The target is a sigma-70 family RNA polymerase sigma factor from Sedimentisphaera.

Target sequence: MDENLYDHRQAMREKVEDMLRAARGLKRKDRKLIEQYFLEGRSITNLAKSRRKCRQTISSRIRKLLKRLRNYNACYPRSTLGGAIARDYFLRGMSIREISKNRRCSEYRVRKHIRLAEIYKKKKAGAER

Starting minibinder sequence: MSREERYREVVADLRALARFSPWDERVIEEIIRILREVGLSRRELERARRELRRALRSGDSKKFQEVVEEIVALLAELLARSQ

In silico complex, binder last:
């Protein structure tokens, strides 16, 4: 237990590193946005200008992506089909139909894996209270 | 370390505090300490503290994060003018 403010800053830097690692699972455009925001330190105005969007659009997108990254449940191993489906759905925002087509998996099976991931996340969150 | 690298590190720290820490008076004072280390004037520090406290009292994390983004924009302008 370290009460030094320096240790708090270090803990926050580790959270950023973990978040950037999780961001590798995002689609390329979204990953690049998060990296430009946290790693390159670009202002919202600069990011908006470079992407020909208004500031509110960029700010909202970052907020949504950070929420996905915080809520992403890595309960499934990333190398399994269930883990890949969970990443596609929760992190990448893909539709069930898109996942079904890309993974050659019935929509029924895709829904099953999504539901299992939600149930497991719920159990884990309750146990960690 | 270059000025740009220091700037990027400071911005990352401010953004992490705004998004991953509970927002309370301690986080505000930590942000102010970082800004003092960067060299903001006493007048600039007091304005930042005031705006962060106003956002904290609103109870809206979006407003708190927006104040931090305004501070980041200020730092970016200061870096650009120092060329």
């Amino acid at each position: 237990m370290d009460e030094n403010l320096y240790d708090h800053r270090q803990a926050m830097r580790e959270k950023v590193e973990d978040m950037l690692r999780a961001a590798r699972g995002l689609k390329r455009k979204d990953r690049k946005l998060i990296e430009q925001y946290f790693l390159e330190g670009r202002s919202i105005t600069n990011l908006a200008k470079s992407r020909r969007k208004c500031r509110q659009t960029i700010s909202s997108r970052i907020r949504k992506l950070l929420k996905r990254l915080r809520n992403y449940n890595a309960c499934y191993p990333r190398s399994t089909l269930g883990g890949a489906i969970a990443r596609d759905y929760f992190l990448r925002g893909m539709s069930i139909r898109e996942i079904s087509k890309n993974r050659r998996c019935s929509e029924y099976r895709v829904r099953k894996h999504i539901r299992l991931a939600e149930i497991y996340k719920k159990k884990k969150a309750g146990a960690e209270r | 370390m270059s000025r740009e690298e220091r700037y990027r590190e400071v911005v990352a720290d401010l953004r992490a505090l705004a998004r991953f820490s509970p927002w309370d008076e301690r986080v505000i004072e930590e942000i102010i300490r970082i800004l003092r280390e960067v060299g903001l004037s006493r007048r600039e520090l007091e304005r930042a503290r005031r705006e962060l406290r106003r956002a904290l009292r609103s109870g809206d994390s979006k407003k708190f994060q927006e104040v931090v983004e305004e501070i980041v924009a200020l730092l970016a302008e200061l870096l650009a003018r120092s060329q």

All structures here are predictions, and every binding verdict is computed from them rather than measured.

## Step 1: Position 15

Problem: Binder R15, in helix 1, lies against target Y37 and F38, hydrogen bonding to the Y37 side chain and the backbones of Y37 and R42. Does R to H at position 15 improve the modelled fit?

Solution: No, predicted binding worsens greatly, and no reliable complex emerges. In this sequence, histidine may be too short to replace arginine. The starting design remains the parent sequence, on which the next substitution is made.

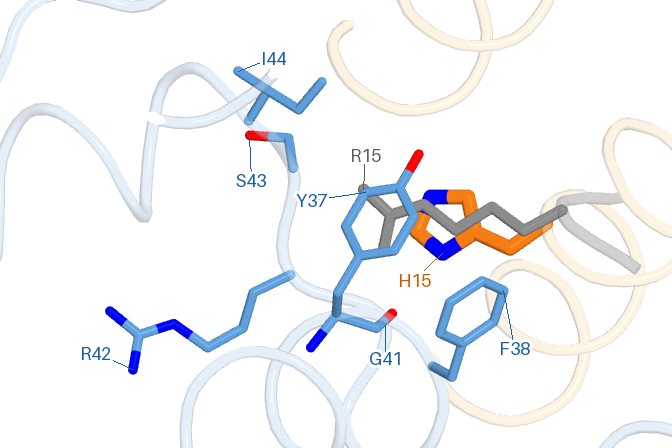
R to H at position 15 near target Y37, F38 and R42, with the old side chain gray, the new one orange and target residues blue. In every panel, a dashed line is a polar contact in that particular model; the discussion ignores those that don't recur across predictions.

## Step 2: Position 69

Problem: Binder E69, in helix 4, hydrogen bonds to target Y37 and touches I44. Is E to K at position 69 positive, negative or null for predicted affinity?

Solution: Most likely negative, and strongly so. The binder's placement becomes uncertain; perhaps the reversed charge suits this arginine-rich target poorly.

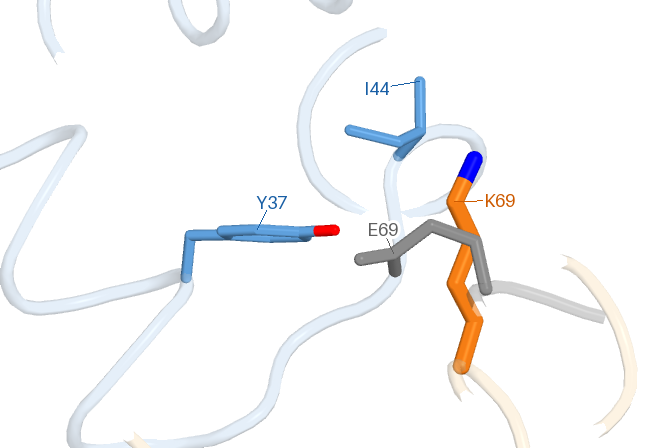
E to K at position 69 beside target Y37 and I44.

## Step 3: Position 20

Problem: Binder F20 ends helix 1, nestled among target K15, V16, M19 and F38. With F to P at position 20, would we expect weaker binding than the parent sequence's?

Solution: Yes, far weaker, with no dependable bound arrangement predicted. Proline probably both vacates a hydrophobic patch and distorts the helix end.

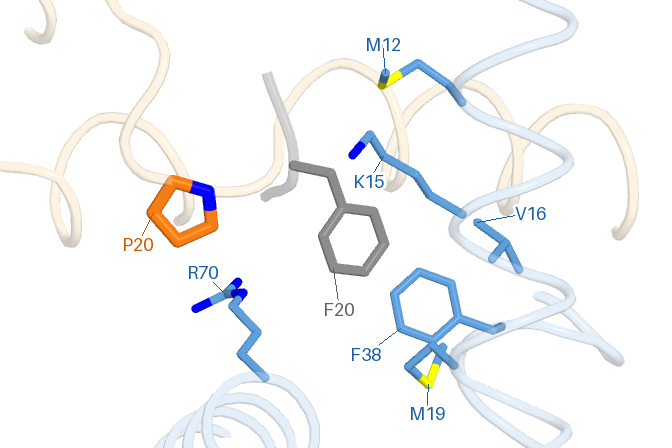
F to P at position 20, overlaid on the parent's pose, with target K15, V16, M19 and F38.

## Step 4: Positions 8, 37 and 69

Problem: Binder R8 touches target E40, binder E37 forms a salt bridge with target R9, and binder E69 bonds to target Y37. Take R to Y at position 8, E to H at 37 and E to K at 69. Does this variant retain, exceed or fall short of the parent's predicted binding?

Solution: It falls far short and cannot be placed reliably. Lysine at 69 is already damaging alone, so we cannot judge its companions.

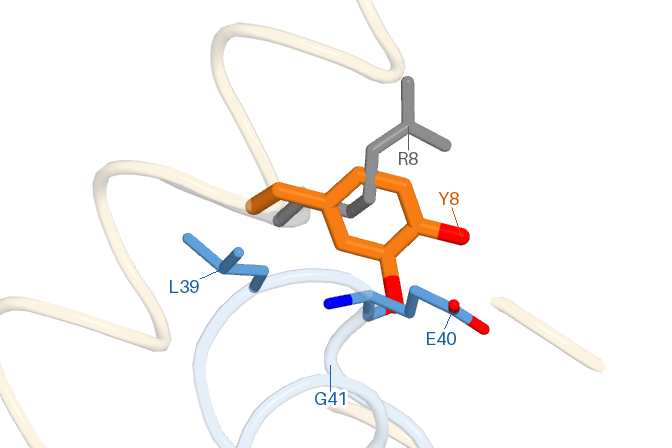
R to Y at position 8 near target L39, E40 and G41.

## Step 5: Position 16

Problem: Binder A16, in helix 1, rests on target M12. Would A to Y at position 16 disrupt modelled binding?

Solution: Yes, severely, leaving no trustworthy complex. A likely explanation is that tyrosine overfills a space suited to a methyl group.

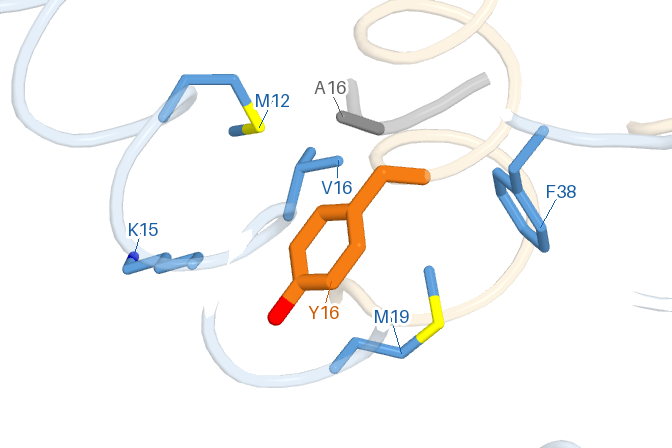
A to Y at position 16 near target M12, V16 and F38.

## Step 6: Positions 13, 21 and 69

Problem: Binder D13 pairs with target R9 and R13, while binder S21 and E69 hydrogen bond to target H8 and Y37, respectively. Could D to S at position 13, S to Q at 21 and E to T at 69 boost predicted affinity?

Solution: No, they likely reduce it sharply, and the binding geometry is unresolved. Removing two acids may matter, but no substitution is isolated.

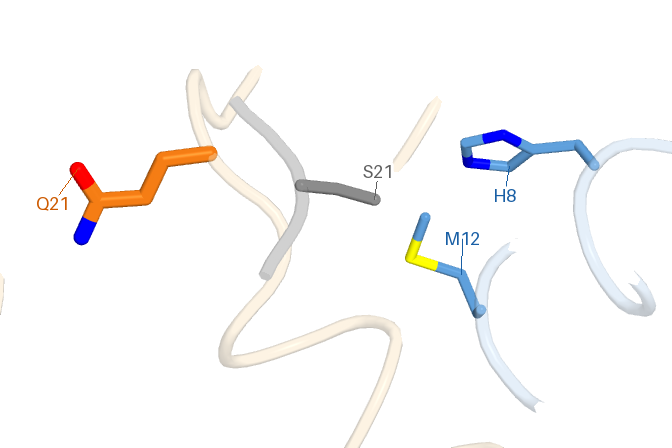
S to Q at position 21, overlaid on the parent's pose, with target H8 and M12.

## Step 7: Positions 15, 17 and 33

Problem: Binder R15, L17 and R33 touch target Y37, M12 and L5, respectively. Do R to K at position 15, L to M at 17 and R to K at 33 improve modelled complementarity?

Solution: No, predicted binding worsens greatly. Binder K15 keeps the backbone bonds but loses the bond to target Y37's side chain. Binder M17 meets target R9, and binder K33 still touches target L5. These modest shifts do not readily explain so large a loss.

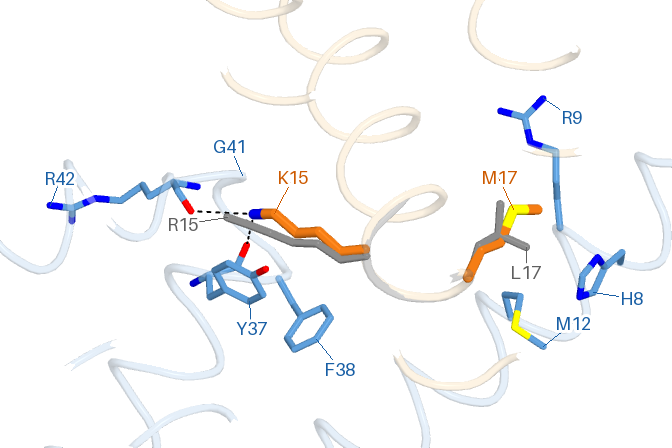
R to K at position 15 and L to M at 17, with target R9, M12, Y37 and F38.

## Step 8: Positions 8, 15 and 19

Problem: Binder R8 touches target E40, and binder R15 and R19 both hydrogen bond to target Y37. How would you rate R to A at position 8, R to M at 15 and R to K at 19 for predicted affinity?

Solution: Strongly negative, most likely, with no convincing complex. Methionine cannot donate arginine's hydrogen bonds, though any of the substitutions could contribute.

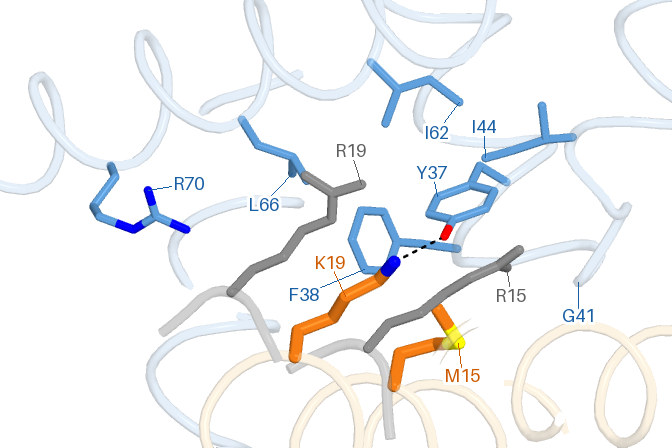
R to M at position 15 and R to K at 19, with target Y37, F38 and L66.

## Step 9: Position 19

Problem: Binder R19, in helix 1, bonds to target Y37, touches L66 and sits near positively charged R63; its backbone bonds to target R70. Would R to H at position 19 weaken predicted binding?

Solution: No, the variant is predicted to bind better and becomes the parent sequence. Histidine keeps both bonds and the L66 contact, while binder Q65 now touches target R63. Being mostly neutral, histidine probably relieves repulsion from that arginine.

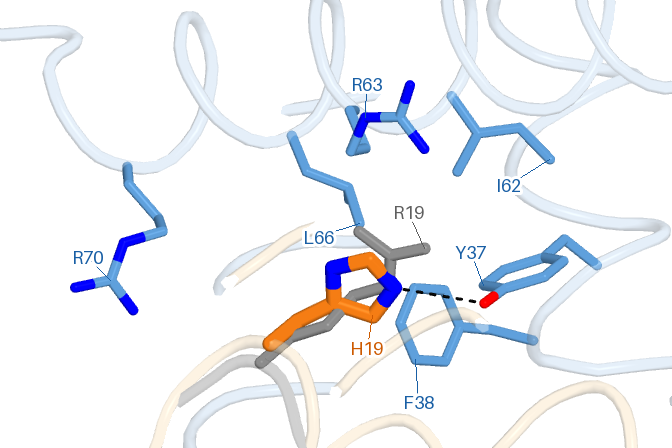
R to H at position 19 among target Y37, R63, L66 and R70.

## Step 10: Position 62

Problem: Binder K62, in helix 4, leans against target R63. With K to R at position 62, does predicted binding match, exceed or trail the parent's?

Solution: It roughly matches. Arginine preserves both contact and charge, which probably explains the tie. The parent keeps lysine.

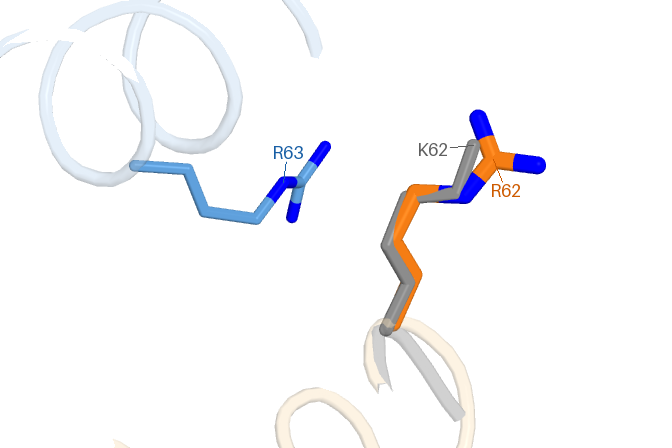
K to R at position 62 beside target R63.

## Step 11: Positions 30, 62 and 69

Problem: Binder E30 grazes target L5 and H8, binder K62 meets target R63, and binder E69 contacts target Y37 and I44. Would E to T at position 30, K to Y at 62 and E to W at 69 disrupt modelled binding?

Solution: Yes, badly. Yet binder T30 and Y62 touch target H8 and R63, respectively, and binder W69 bonds to target Y37 while reaching I44, S59 and R63. The contacts offer no clear explanation; losing the acid at 69 is one possibility.

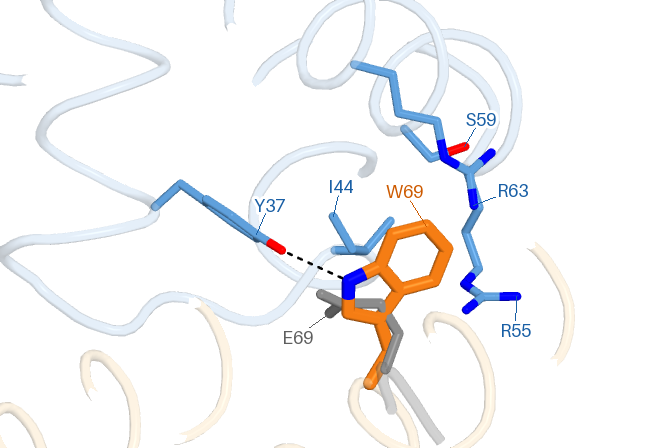
E to W at position 69 with target Y37, I44, S59 and R63.

## Step 12: Position 60

Problem: Binder D60 occupies a loop without lasting target contact. Could D to S at position 60 raise predicted affinity?

Solution: No, it likely stays level, presumably because serine does not engage the target either. The parent sequence stands.

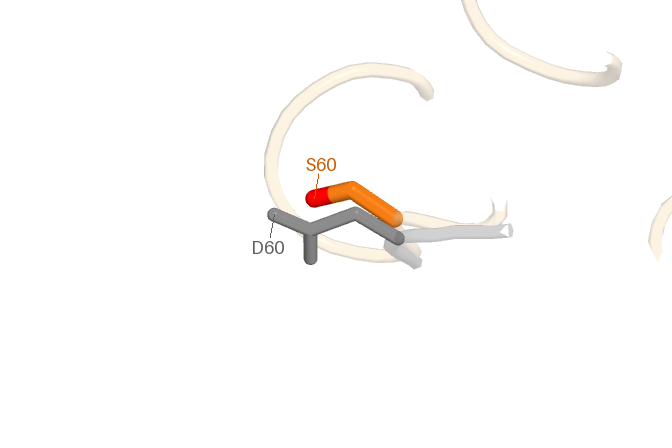
D to S at position 60, with no target residue close enough to draw.

## Step 13: Positions 15, 26 and 27

Problem: Binder R15 bonds to target Y37 and R42, whereas binder R26 and V27, in helix 2, make no consistent target contact. Do R to H at position 15, R to L at 26 and V to T at 27 improve the modelled fit?

Solution: Yes, predicted binding improves, and all three enter the parent sequence. Binder H15 stays against target Y37 and F38, bonding only to Y37's backbone; binder L26 and T27 remain off the interface. Binder H19 gains contact with target F38, and binder D13 bridges to target R9, although binder Y7 loses its bond to target G41.

Recall that histidine at 15 fares badly in step 1. The difference may come from neighbouring H19, the helix 2 substitutions, or both.

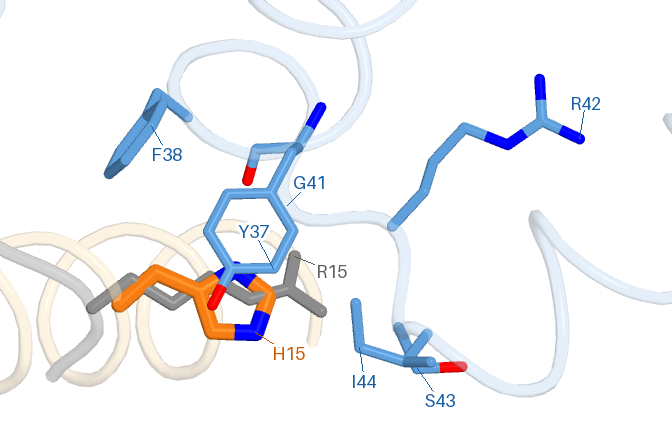
R to H at position 15 near target Y37, F38 and R42.

## Step 14: Position 21

Problem: Binder S21, in a loop, just brushes target H8 and M12. Is S to Y at position 21 positive, negative or null for predicted affinity?

Solution: Negative, most likely. Tyrosine bonds to the backbones of both residues, but binder D13 loses its bridge to target R9, and binder F20 its packing against target K15. Accommodating the ring may cost more than it gains.

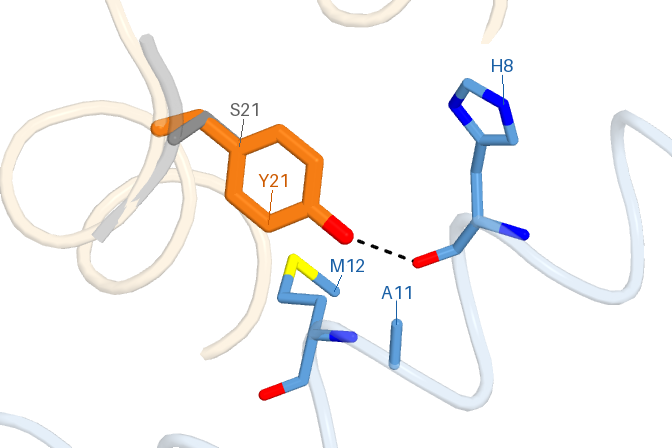
S to Y at position 21 beside target H8, A11 and M12.

## Step 15: Positions 8, 30 and 66

Problem: Binder R8 sits near like-charged target R42, binder E30 touches target L5 and H8, and binder E66 has no regular partner. Would R to I at position 8, E to T at 30 and E to D at 66 weaken predicted binding?

Solution: No, it stays about the same, and the parent is kept. Binder I8 touches target E40, binder T30 meets target H8 and R9, and binder D66 bridges to target R63. Binder F20 loses its backbone bond to target K15, so gains and losses may cancel.

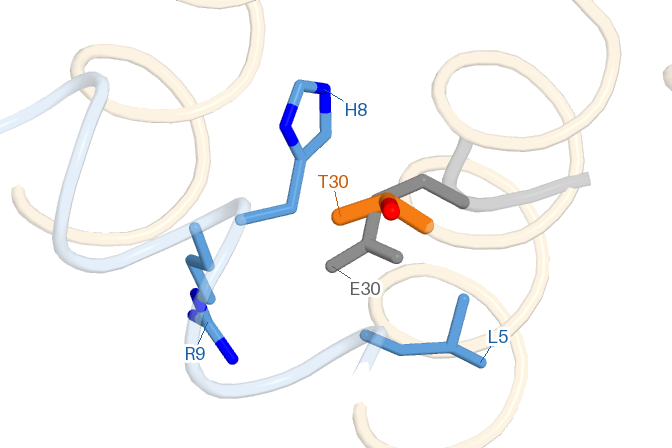
E to T at position 30 near target L5, H8 and R9.

## Step 16: Position 30

Problem: Binder E30, in helix 2, rests against target L5 and H8. Does E to D at position 30 retain, exceed or fall short of the parent's computed binding?

Solution: It retains it but is not carried forward. Aspartate adds a hydrogen bond to target H8, perhaps offset by binder R33 losing target L5.

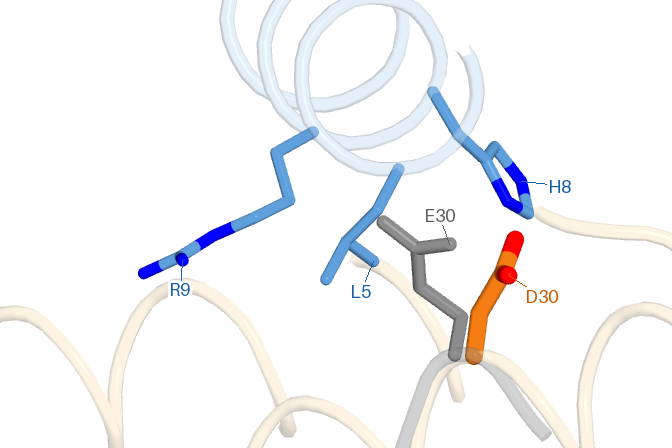
E to D at position 30 near target L5, H8 and R9.

## Step 17: Positions 17, 19 and 33

Problem: Binder L17 touches target H8 and M12, binder H19 bonds to target Y37, and binder R33 meets target L5. Would L to N at position 17, H to F at 19 and R to Y at 33 disrupt modelled binding?

Solution: Yes, it weakens. Binder N17 bonds to target H8 but leaves M12, binder F19 touches target Y37 without a hydrogen bond, and binder Y33 keeps target L5. Either lost interaction could contribute.

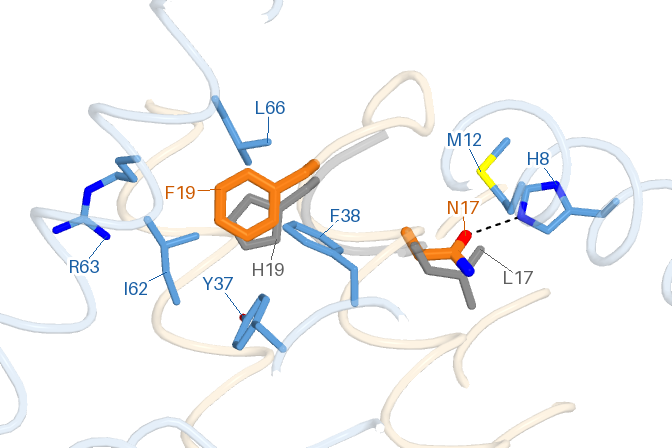
H to F at position 19 and L to N at 17, with target H8, M12, Y37 and F38.

## Step 18: Positions 8, 20 and 69

Problem: Binder R8 lies near target R42, binder F20 covers target K15, V16, M19 and F38, and binder E69 now bonds to target I44's backbone. Could R to I at position 8, F to L at 20 and E to F at 69 boost predicted affinity?

Solution: No, they likely reduce it greatly. Binder I8 touches target E40, binder L20 misses target M19, and binder F69 meets target Y37, I44 and S59 without hydrogen bonding. Since step 15 tolerates I8, suspicion falls on the other two.

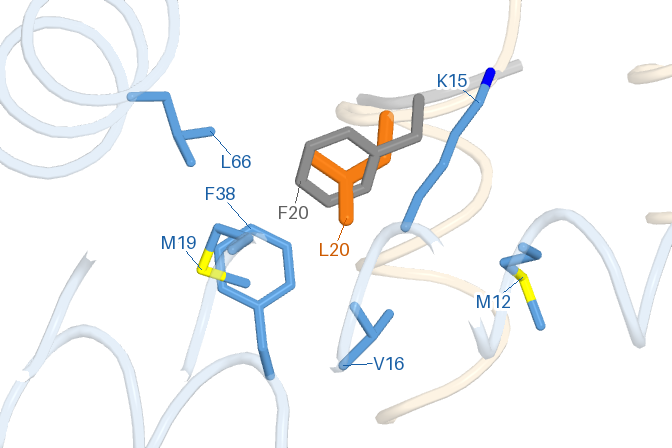
F to L at position 20 among target K15, V16, M19 and F38.

## What does this target want?

The best predicted design comes from step 13 and carries H15, H19, L26 and T27.

Final sequence: MSREERYREVVADLHALAHFSPWDELTIEEIIRILREVGLSRRELERARRELRRALRSGDSKKFQEVVEEIVALLAELLARSQ

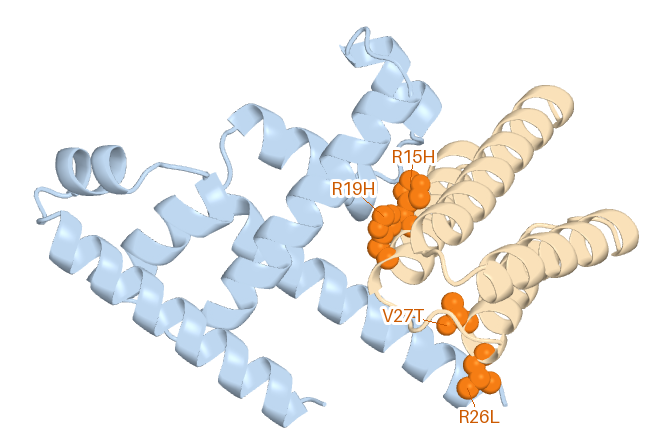
The final complex, with the target pale blue, the binder pale orange and side chains changed from the start as orange spheres.

The predictions favor an interface centred on binder helix 1. Position 19 suits histidine, which hydrogen bonds to target Y37 without bringing a full positive charge toward R63. Position 15 suits a hydrogen bond donor against target Y37 and F38: arginine, or histidine when accompanied by the other final substitutions. Position 16 appears to need a small side chain, and position 20 a large hydrophobic ring.

Around this core, the favored design keeps leucine at 17 against target M12, acids at 9, 13 and 37 facing target R9 and R13, and glutamate at 69 beside target I44. Every variant replacing that glutamate fares far worse, although only lysine is tested alone. Binder positions 30, 60 and 62 tolerate modest changes.

The predictions argue against tyrosine at 16 or 21, proline at 20 and lysine at 69, and against assuming that extra contacts mean tighter binding.